Scientist: The target is the tail terminator from Xanthomonas: MASPRARLRAAMGECLGRIRRVDGFATDAGQAFTLEPGQVDADESAVLTVLITKQQRATQPALVRTHRLTTAAVVIKVPSPPGAEQSELDDAISDVETAFTGQQSRFPQGIEFPQYVSMEPVPPEPGSGWVGAVVTYQSHIPIQ

The starting antibody Fv, numbered sequentially along each chain, is: VH: QITLKESGPTLVKPTQTLTLTCTVSGFSLKFNGVHWIRQPPGKALEWLGVILFADLKYYNAAFMSRLTITKDNSKNQVVLTMNNMDPVDTATYYCARSPFGGTRLDYWGQGTLVTVSS VL: DIQMTQSPSSLSASVGDRVTITCKASQDINKKLAWYQQKPGKAPKLLIYDASKRFTGVPDRFSGSGYGTDFTFTISSLQPEDIATYFCQQDYRYPYTFGQGTKLEIK

Computed backbone of the complex, before any changes:
Amino acid sequence: MASPRARLRAAMGECLGRIRRVDGFATDAGQAFTLEPGQVDADESAVLTVLITKQQRATQPALVRTHRLTTAAVVIKVPSPPGAEQSELDDAISDVETAFTGQQSRFPQGIEFPQYVSMEPVPPEPGSGWVGAVVTYQSHIPIQ
Amino acid sequence: QITLKESGPTLVKPTQTLTLTCTVSGFSLKFNGVHWIRQPPGKALEWLGVILFADLKYYNAAFMSRLTITKDNSKNQVVLTMNNMDPVDTATYYCARSPFGGTRLDYWGQGTLVTVSS
Amino acid sequence: DIQMTQSPSSLSASVGDRVTITCKASQDINKKLAWYQQKPGKAPKLLIYDASKRFTGVPDRFSGSGYGTDFTFTISSLQPEDIATYFCQQDYRYPYTFGQGTKLEIK
């Protein structure tokens, strides 16, 4: 049985994998989704992944003994052509946010549908040829 | 343009705690990873650990019980703390960067030799 | 932990020679292998990553190949400034691990 953290990441990954131009999204970022980002170098290819960055005591008294408030970061890094870097980033970020719309049924029982927290663009290094961002979500997930 | 520089004491007595600081420039410490690696004289490099974005940390299990890595994004500093130093810990200590979304160690500091002896 | 085994441990060659160094991983690491050059008293410099990609500014006489467990590093025409120790390193999973090195000398 997969851990609750792995089940959250996998369910989020199924949503993110939907990001395809043929399915009405602005980008194809979903093709680059991986659960194992440490095995991918993003300098010449896109990266889309989910990492658990923090777990804390549940914020609701009813959940304290059974759940943890879990912070998940969606990491976006995409190659961009010169002169279109901000448009590519804007599109990729919007696609990530859209990918979760209406997808509550993909999340296993006991795992709260992820709630948006924030987005931070990653400053590119001059001449790098990519754009990136971190989109942060929170979810109460079971301890077991 | 991208630089890392290790600083701290060069001589430490057995049982003491080593504190080394890696000062970085030319990249965002908030998003990029910084690794610590050491090289005992005449021996292979040993990876100690990494601190990534959002303070994600991973340590080599061999050192995990006495190793702490922290950072201050506003000061462009990453700090290595290693407790209970022993003469076998004598080595040149390096910090090195991994780029956001990547795993390679592309830029290294010059290293600092730390000698552990009475 | 993934062990990295290099061969040979030392090598002497003449300027202009083709030099080959091999690295074997104790388990499948896909393409996640890097090669470094280290001169005495200096930090390692990244030459090759992802088995075959040259890092910025690295001369094209340096190349790498391999996948899985067996990897090769080649200097196509040895130059005097290439005197150094060369290391392989896997970045497939933590802890990152390094080969013992190959000391390269010029005859």
């Amino acid at each position: 049985m997969a851990s609750p953290r792995a089940r959250l990441r996998a369910a989020m990954g199924e949503c993110l994998g939907r990001i395809r131009r043929v399915d009405g999204f602005a980008t194809d970022a979903g093709q680059a989704f991986t659960l194992e980002p440490g095995q991918v170098d993003a300098d010449e290819s896109a990266v889309l992944t989910v990492l658990i960055t923090k777990q804390q005591r549940a914020t609701q008294p009813a959940l304290v003994r059974t759940h943890r408030l879990t912070t998940a970061a969606v990491v976006i890094k995409v190659p961009s052509p010169p002169g279109a870097e901000q448009s590519e980033l804007d599109d990729a970020i919007s696609d990530v946010e859209t990918a979760f719309t209406g997808q509550q049924s993909r999340f296993p029982q006991g795992i709260e549908f992820p709630q948006y927290v924030s987005m931070e663009p990653v400053p590119p290094e001059p001449g790098s040829g990519w754009v990136g961002a971190v989109v942060t979500y929170q979810s109460h997930i079971p301890i077991q | 343009q991208i630089t890392l520089k290790e600083s701290g004491p060069t001589l430490v007595k057995p049982t003491q705690t080593l504190t080394l600081t890696c000062t970085v420039s030319g990249f965002s410490l908030k998003f990029n990873g910084v690794h610590w690696i050491r090289q005992p004289p005449g021996k292979a490099l040993e990876w100690l650990g990494v601190i990534l974005f959002a303070d994600l940390k991973y340590y080599n299990a061999a050192f995990m019980s006495r190793l702490t890595i922290t950072k201050d994004n506003s000061k462009n500093q990453v700090v290595l703390t290693m407790n209970n130093m022993d003469p076998v810990d004598t080595a040149t200590y390096y910090c090195a960067r991994s780029p956001f979304g990547g795993t390679r160690l592309d830029y290294w500091g010059q290293g600092t030799l730390v000698t552990v002896s009475s | 932990d993934i062990q990295m085994t290099q061969s040979p441990s030392s090598l002497s060659a003449s300027v202009g020679d083709r030099v080959t160094i091999t690295c074997k991983a104790s388990q499948d690491i896909n393409k996640k292998l890097a090669w470094y050059q280290q001169k005495p008293g200096k930090a390692p410099k990244l030459l090759i990553y992802d088995a075959s990609k040259r890092f910025t500014g690295v001369p094209d006489r340096f190349s790498g190949s391999g996948y899985g467990t067996d990897f090769t590093f080649t200097i196509s025409s040895l130059q005097p400034e290439d005197i150094a120790t060369y290391f392989c390193q896997q970045d497939y999973r933590y802890p990152y691990t390094f080969g013992q090195g190959t000391k390269l000398e010029i005859k």

Colleague: Every structure and effect here comes from comparing computed models of the complex, not from measurement.

Scientist: Light-chain Tyr92, in CDR-L3, rests against target Gln39. Does Y92E strengthen or weaken the complex?

Colleague: It is predicted to weaken it greatly, and the variant has no reliable placement on the target. A charged carboxylate is probably a poor substitute for the broad ring lying against that loop.

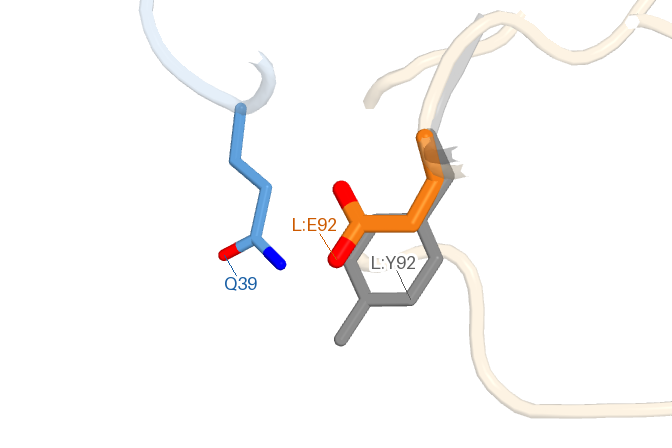
Light-chain Y92E, overlaid on the reference pose near target Gln39, with the old side chain gray, the new one orange and the target residue blue. Throughout, dashed lines are the polar contacts of just the one model drawn; the description keeps to bonds found in a majority of the models.

Scientist: Heavy-chain Gly102, in CDR-H3, has no consistent target contact. With G102R, should we expect the binder to improve?

Colleague: No, expect a decline. The arginine meets target Trp130 and forms a salt bridge with target Asp43, but sits near the positive target Lys77. Heavy-chain Phe100 also loses its backbone hydrogen bond to that lysine. The repulsion and lost bond may outweigh the gains.

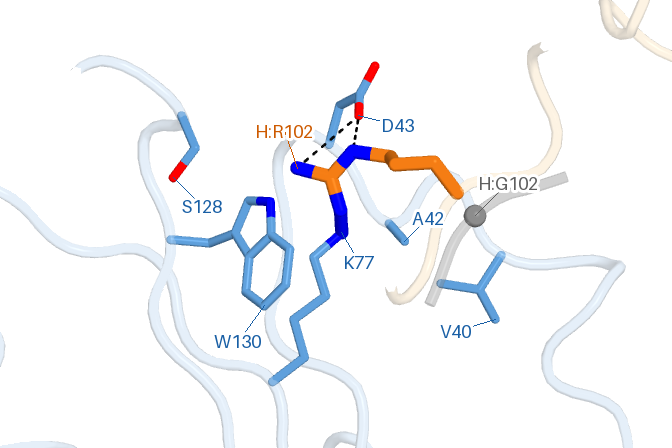
Heavy-chain G102R among target Val40, Ala42, Asp43, Lys77, Ser128 and Trp130.

Scientist: Heavy-chain Phe31, in CDR-H1, lies against target Glu120, Val122, Pro123 and Val134. Would F31S disrupt binding?

Colleague: Yes, predicted binding is severely disrupted, with no convincing arrangement of the complex. Serine is presumably too small and polar to cover this mostly nonpolar patch.

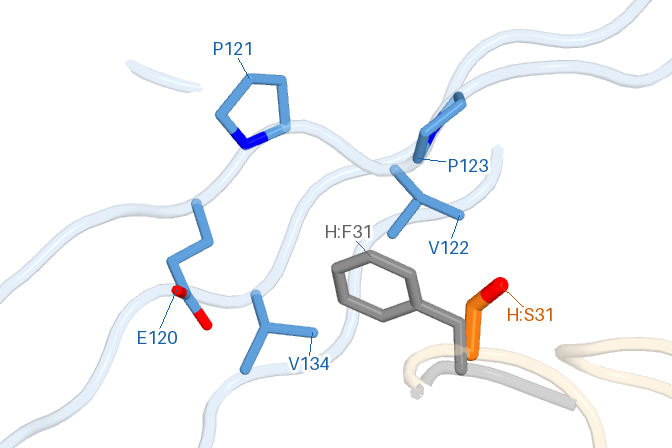
Heavy-chain F31S, overlaid on the reference pose, with target Glu120, Pro121, Val122, Pro123 and Val134.

Scientist: Light-chain Lys32, in CDR-L1, only grazes target Gly38 and Val40. How does K32Y alter recognition of the target?

Colleague: Predicted recognition becomes far worse, and the binder's position is uncertain. Such faint contacts don't explain so large a loss, though the ring may fit poorly or the positive charge may matter.

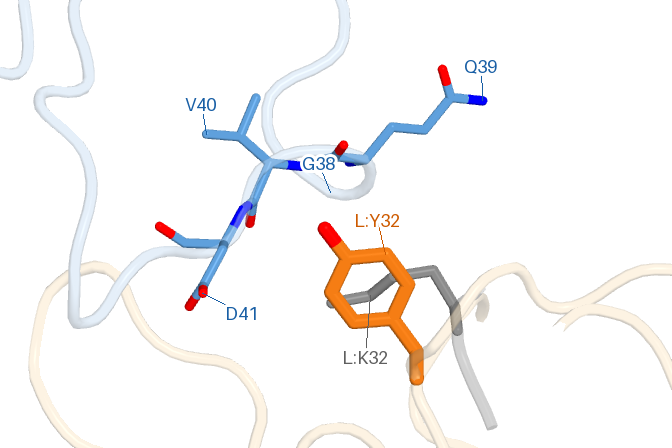
Light-chain K32Y beside target Gly38, Gln39, Val40 and Asp41.

Scientist: Heavy-chain Ala54, in CDR-H2, sits against target Thr53. Does A54Q make a better binder, a worse one or an equivalent?

Colleague: A better binder, as modelled, so this variant replaces the start as our reference. Glutamine keeps that contact and adds hydrogen bonds to target Thr53 and Thr136. Its amide likely helps by pairing with hydroxyl groups, which alanine's methyl cannot do.

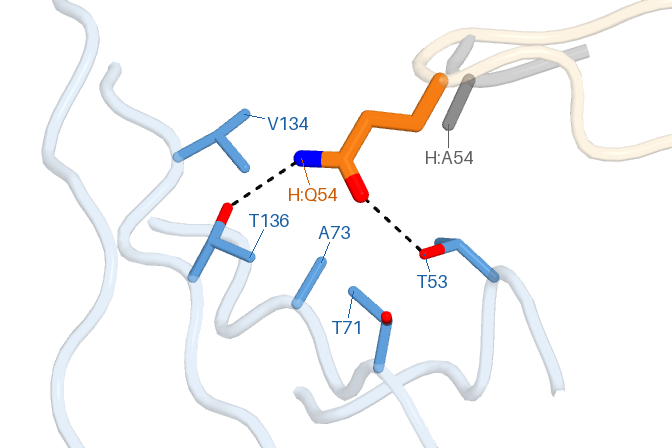
Heavy-chain A54Q with target Thr53, Thr71, Ala73, Val134 and Thr136.

Scientist: Heavy-chain Phe27, in CDR-H1, just brushes target Glu125. Is F27N an upgrade over the reference?

Colleague: No, it's predicted to be a sideways move, so it isn't kept. Asparagine hydrogen-bonds to target Glu125, while light-chain Tyr92 loses a hydrogen bond to target Gln39. The gain and loss may cancel.

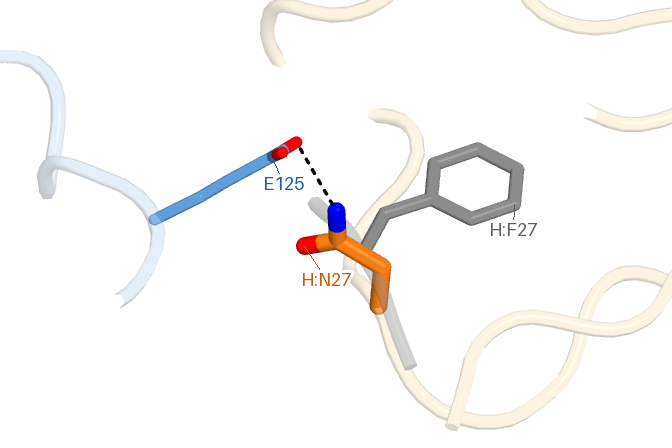
Heavy-chain F27N next to target Glu125.

Scientist: Back at heavy-chain Gly102, which still lacks a regular partner, does G102E strengthen or weaken the complex?

Colleague: It does neither in the prediction, and glycine stays. Glutamate makes a salt bridge with target Lys77 but also comes near the negative target Asp43, so repulsion plausibly offsets attraction.

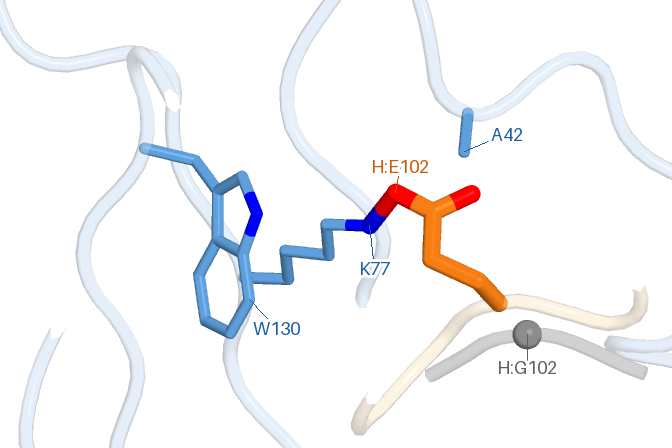
Heavy-chain G102E with target Ala42, Lys77 and Trp130.

Scientist: Heavy-chain Phe53, in CDR-H2, covers target Leu51, Thr53, Ala73, Val75 and Val134. If we introduce F53D, should we expect improvement?

Colleague: No, expect a steep decline. The variant finds no dependable docking position. Those target strands present a largely hydrophobic surface, where burying a charged aspartate is probably costly.

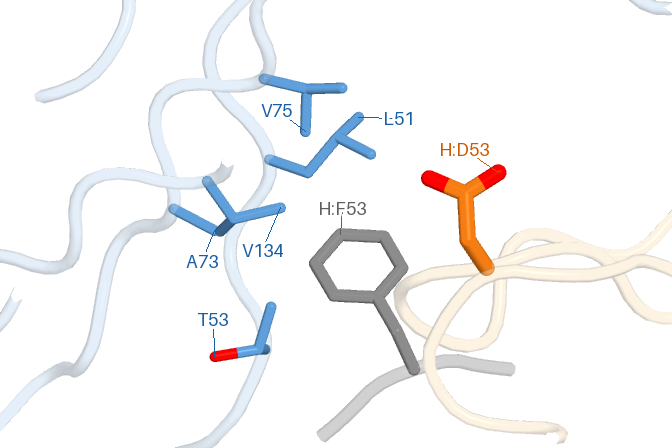
Heavy-chain F53D with target Leu51, Thr53, Ala73, Val75 and Val134.

Scientist: Take that same heavy-chain phenylalanine on the same patch. Would F53L disrupt binding?

Colleague: No, it enhances predicted binding, and joins A54Q in the reference. Leucine makes only light contact with target Thr53, Ala73, Val75 and Val134, so the contacts alone don't explain the gain. Perhaps a smaller side chain that remains hydrophobic lets the surrounding loops settle better.

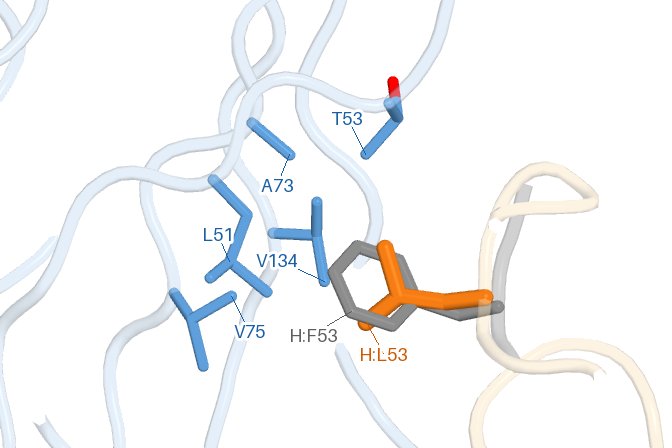
Heavy-chain F53L with target Leu51, Thr53, Ala73, Val75 and Val134.

Scientist: Heavy-chain Gln54 now hydrogen-bonds to target Thr53 and Thr136. How does Q54H alter recognition?

Colleague: Modelled recognition worsens, so glutamine stays. Histidine touches both threonines but keeps only the hydrogen bond to target Thr53. Its rigid ring seems less able than the flexible glutamine to bridge the pair.

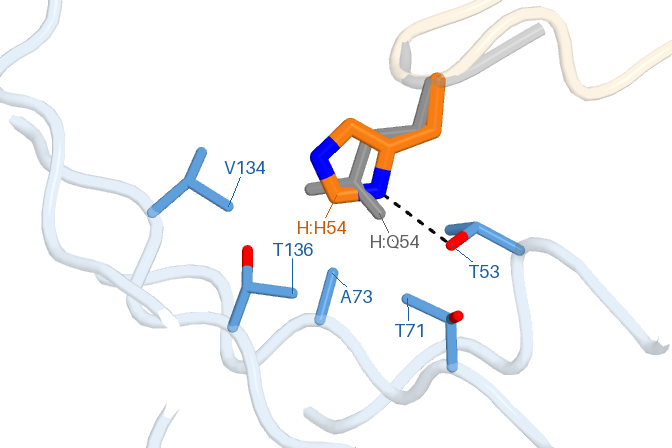
Heavy-chain Q54H with target Thr53, Thr71, Ala73, Val134 and Thr136.

Scientist: Heavy-chain Phe27 still skims target Glu125. How would you rate F27R: better, worse or equivalent?

Colleague: Equivalent in predicted binding, and the reference stands. Arginine only grazes target Glu125 and Pro126, forming no salt bridge. Together with the asparagine variant, this suggests a tolerant position at the rim of the interface.

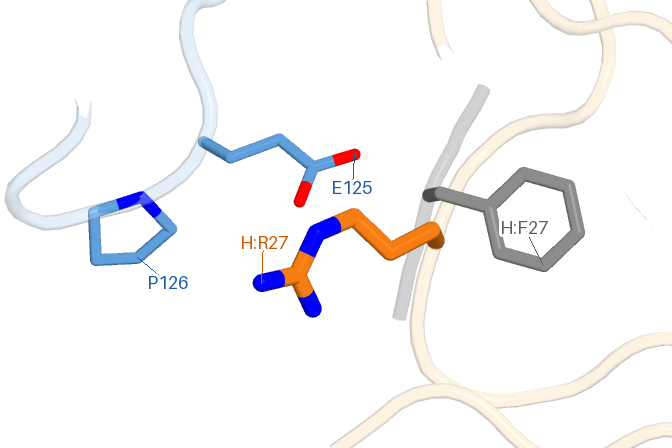
Heavy-chain F27R beside target Glu125 and Pro126.

Scientist: Heavy-chain Phe31 still covers target Glu120, Val122, Pro123 and Val134. Is F31R an upgrade over the reference?

Colleague: No, it's a large predicted downgrade. The binder adopts a different pose, with the arginine hydrogen-bonding to the backbone of target Gln31 and Phe33. As with serine, losing the hydrophobic ring appears to remove an anchor.

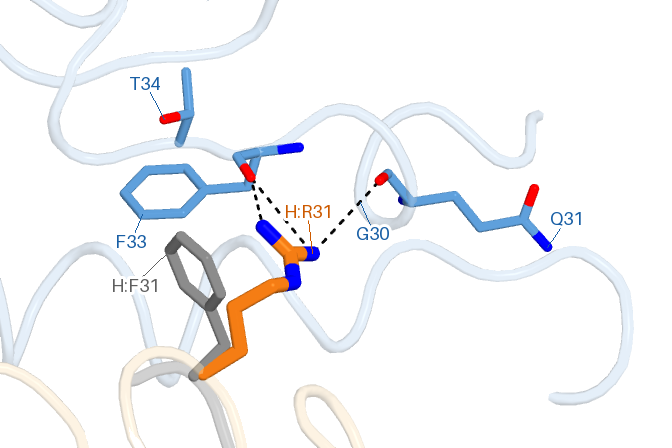
Heavy-chain F31R, with the reference binder overlaid on the variant's pose, near target Gly30, Gln31, Phe33 and Thr34.

Scientist: Heavy-chain Arg104, in CDR-H3, has a salt bridge with target Asp43. Does R104N strengthen or weaken the complex?

Colleague: Neither, as predicted binding is about level, so arginine remains. Asparagine gives up the bridge and rests on target Ala42, and heavy-chain Phe100 loses its backbone hydrogen bond to target Lys77. Meanwhile light-chain Lys32, Tyr49 and Asp50 settle against target Gln39, Ala42 and Asp41, respectively, which may compensate.

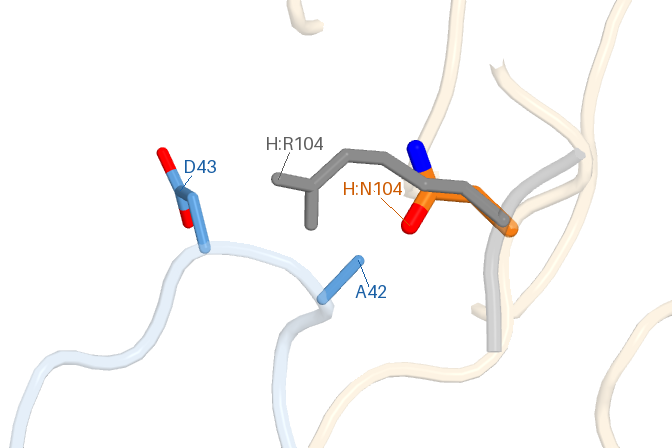
Heavy-chain R104N with target Ala42 and Asp43.

Scientist: In the current reference, heavy-chain Gly102 lightly touches target Lys77. If we introduce G102E here, should we expect the binder to improve?

Colleague: Yes, improvement is expected, and the variant becomes the reference. Glutamate again forms a salt bridge with target Lys77, now without the close approach to target Asp43. Heavy-chain Phe100 also gains packing against that lysine, and light-chain Asp50 is no longer close to the like-charged target Asp41. The two backgrounds differ only by heavy-chain F53L, which may shift the fit enough to make the charge useful.

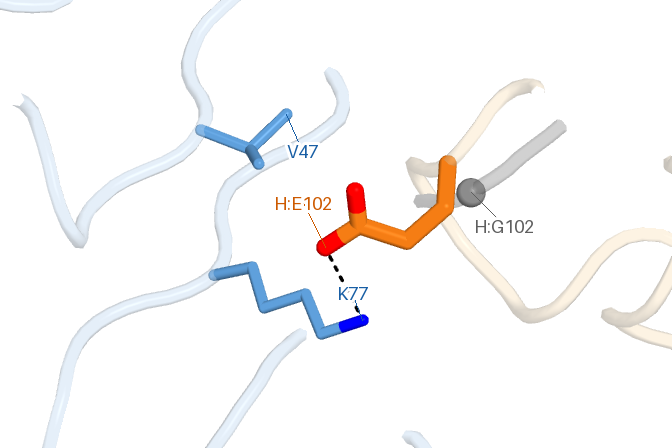
Heavy-chain G102E with target Val47 and Lys77.

Scientist: Heavy-chain Asn32, in CDR-H1, makes glancing contact with target Glu125. Would N32S disrupt binding?

Colleague: Yes, predicted binding suffers, so asparagine stays. Serine touches the same glutamate just as lightly, and heavy-chain Glu102 gains packing against target Lys77. These contacts don't account for the loss.

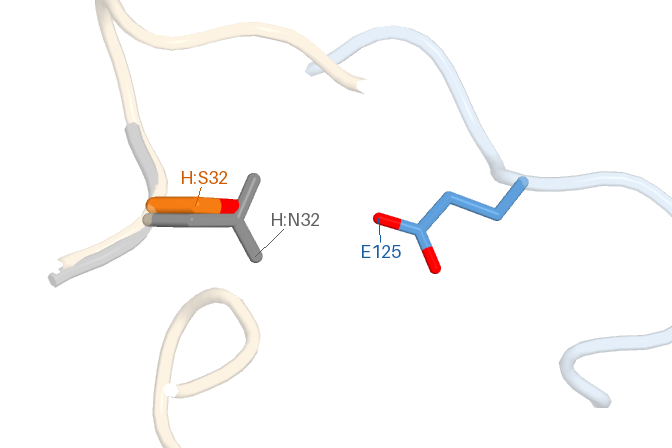
Heavy-chain N32S beside target Glu125.

Scientist: Which design comes out best overall?

Colleague: The one carrying heavy-chain A54Q, F53L and G102E. It is predicted to bind far better than the start, with a confidently modelled interface. Its sequence is: VH: QITLKESGPTLVKPTQTLTLTCTVSGFSLKFNGVHWIRQPPGKALEWLGVILLQDLKYYNAAFMSRLTITKDNSKNQVVLTMNNMDPVDTATYYCARSPFGETRLDYWGQGTLVTVSS VL: DIQMTQSPSSLSASVGDRVTITCKASQDINKKLAWYQQKPGKAPKLLIYDASKRFTGVPDRFSGSGYGTDFTFTISSLQPEDIATYFCQQDYRYPYTFGQGTKLEIK

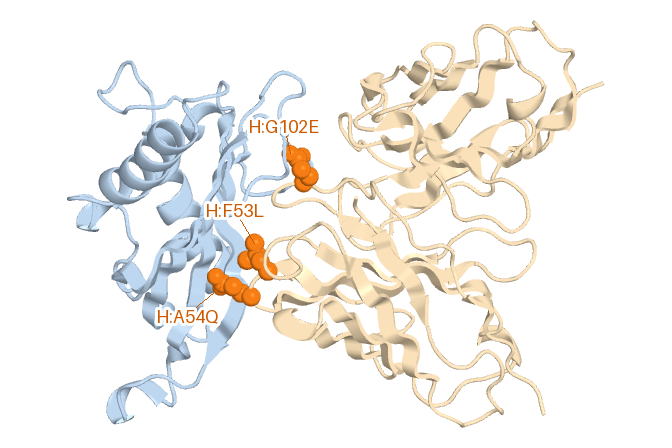
The whole final complex, with the target pale blue, the binder pale orange and side chains that differ from the start as orange spheres.

Scientist: So what does this target want from a binder?

Colleague: The predictions favor hydrophobic cover over its strands, with well-placed polar partners alongside. Heavy-chain Phe31 covers the patch around target Val122, Pro123 and Val134. Heavy-chain Phe100 lies on target Val75, Lys77, Val122, Trp130 and Val134, and heavy-chain Leu56 on target Leu51 and Thr53, though no edit tests those two. Among the residues compared, heavy-chain position 53 does best with leucine, and 54 with a glutamine bridging target Thr53 and Thr136.

For charge, the models favor heavy-chain Glu102 opposite target Lys77, apparently provided it stays clear of target Asp43. Heavy-chain Lys30 and Arg97, also untested, pair with target Glu120 and Glu125. Light-chain Tyr92 and Lys32 are worth keeping against the target loop at Gly38 and Gln39, as is heavy-chain Asn32 despite its sparse contact.

The predictions argue against serine or arginine at heavy-chain 31, serine at 32, aspartate at 53, histidine at 54 and arginine at 102, and against glutamate at light-chain 92 or tyrosine at light-chain 32. Heavy-chain positions 27 and 104 look more forgiving, with no expected gain from the replacements considered.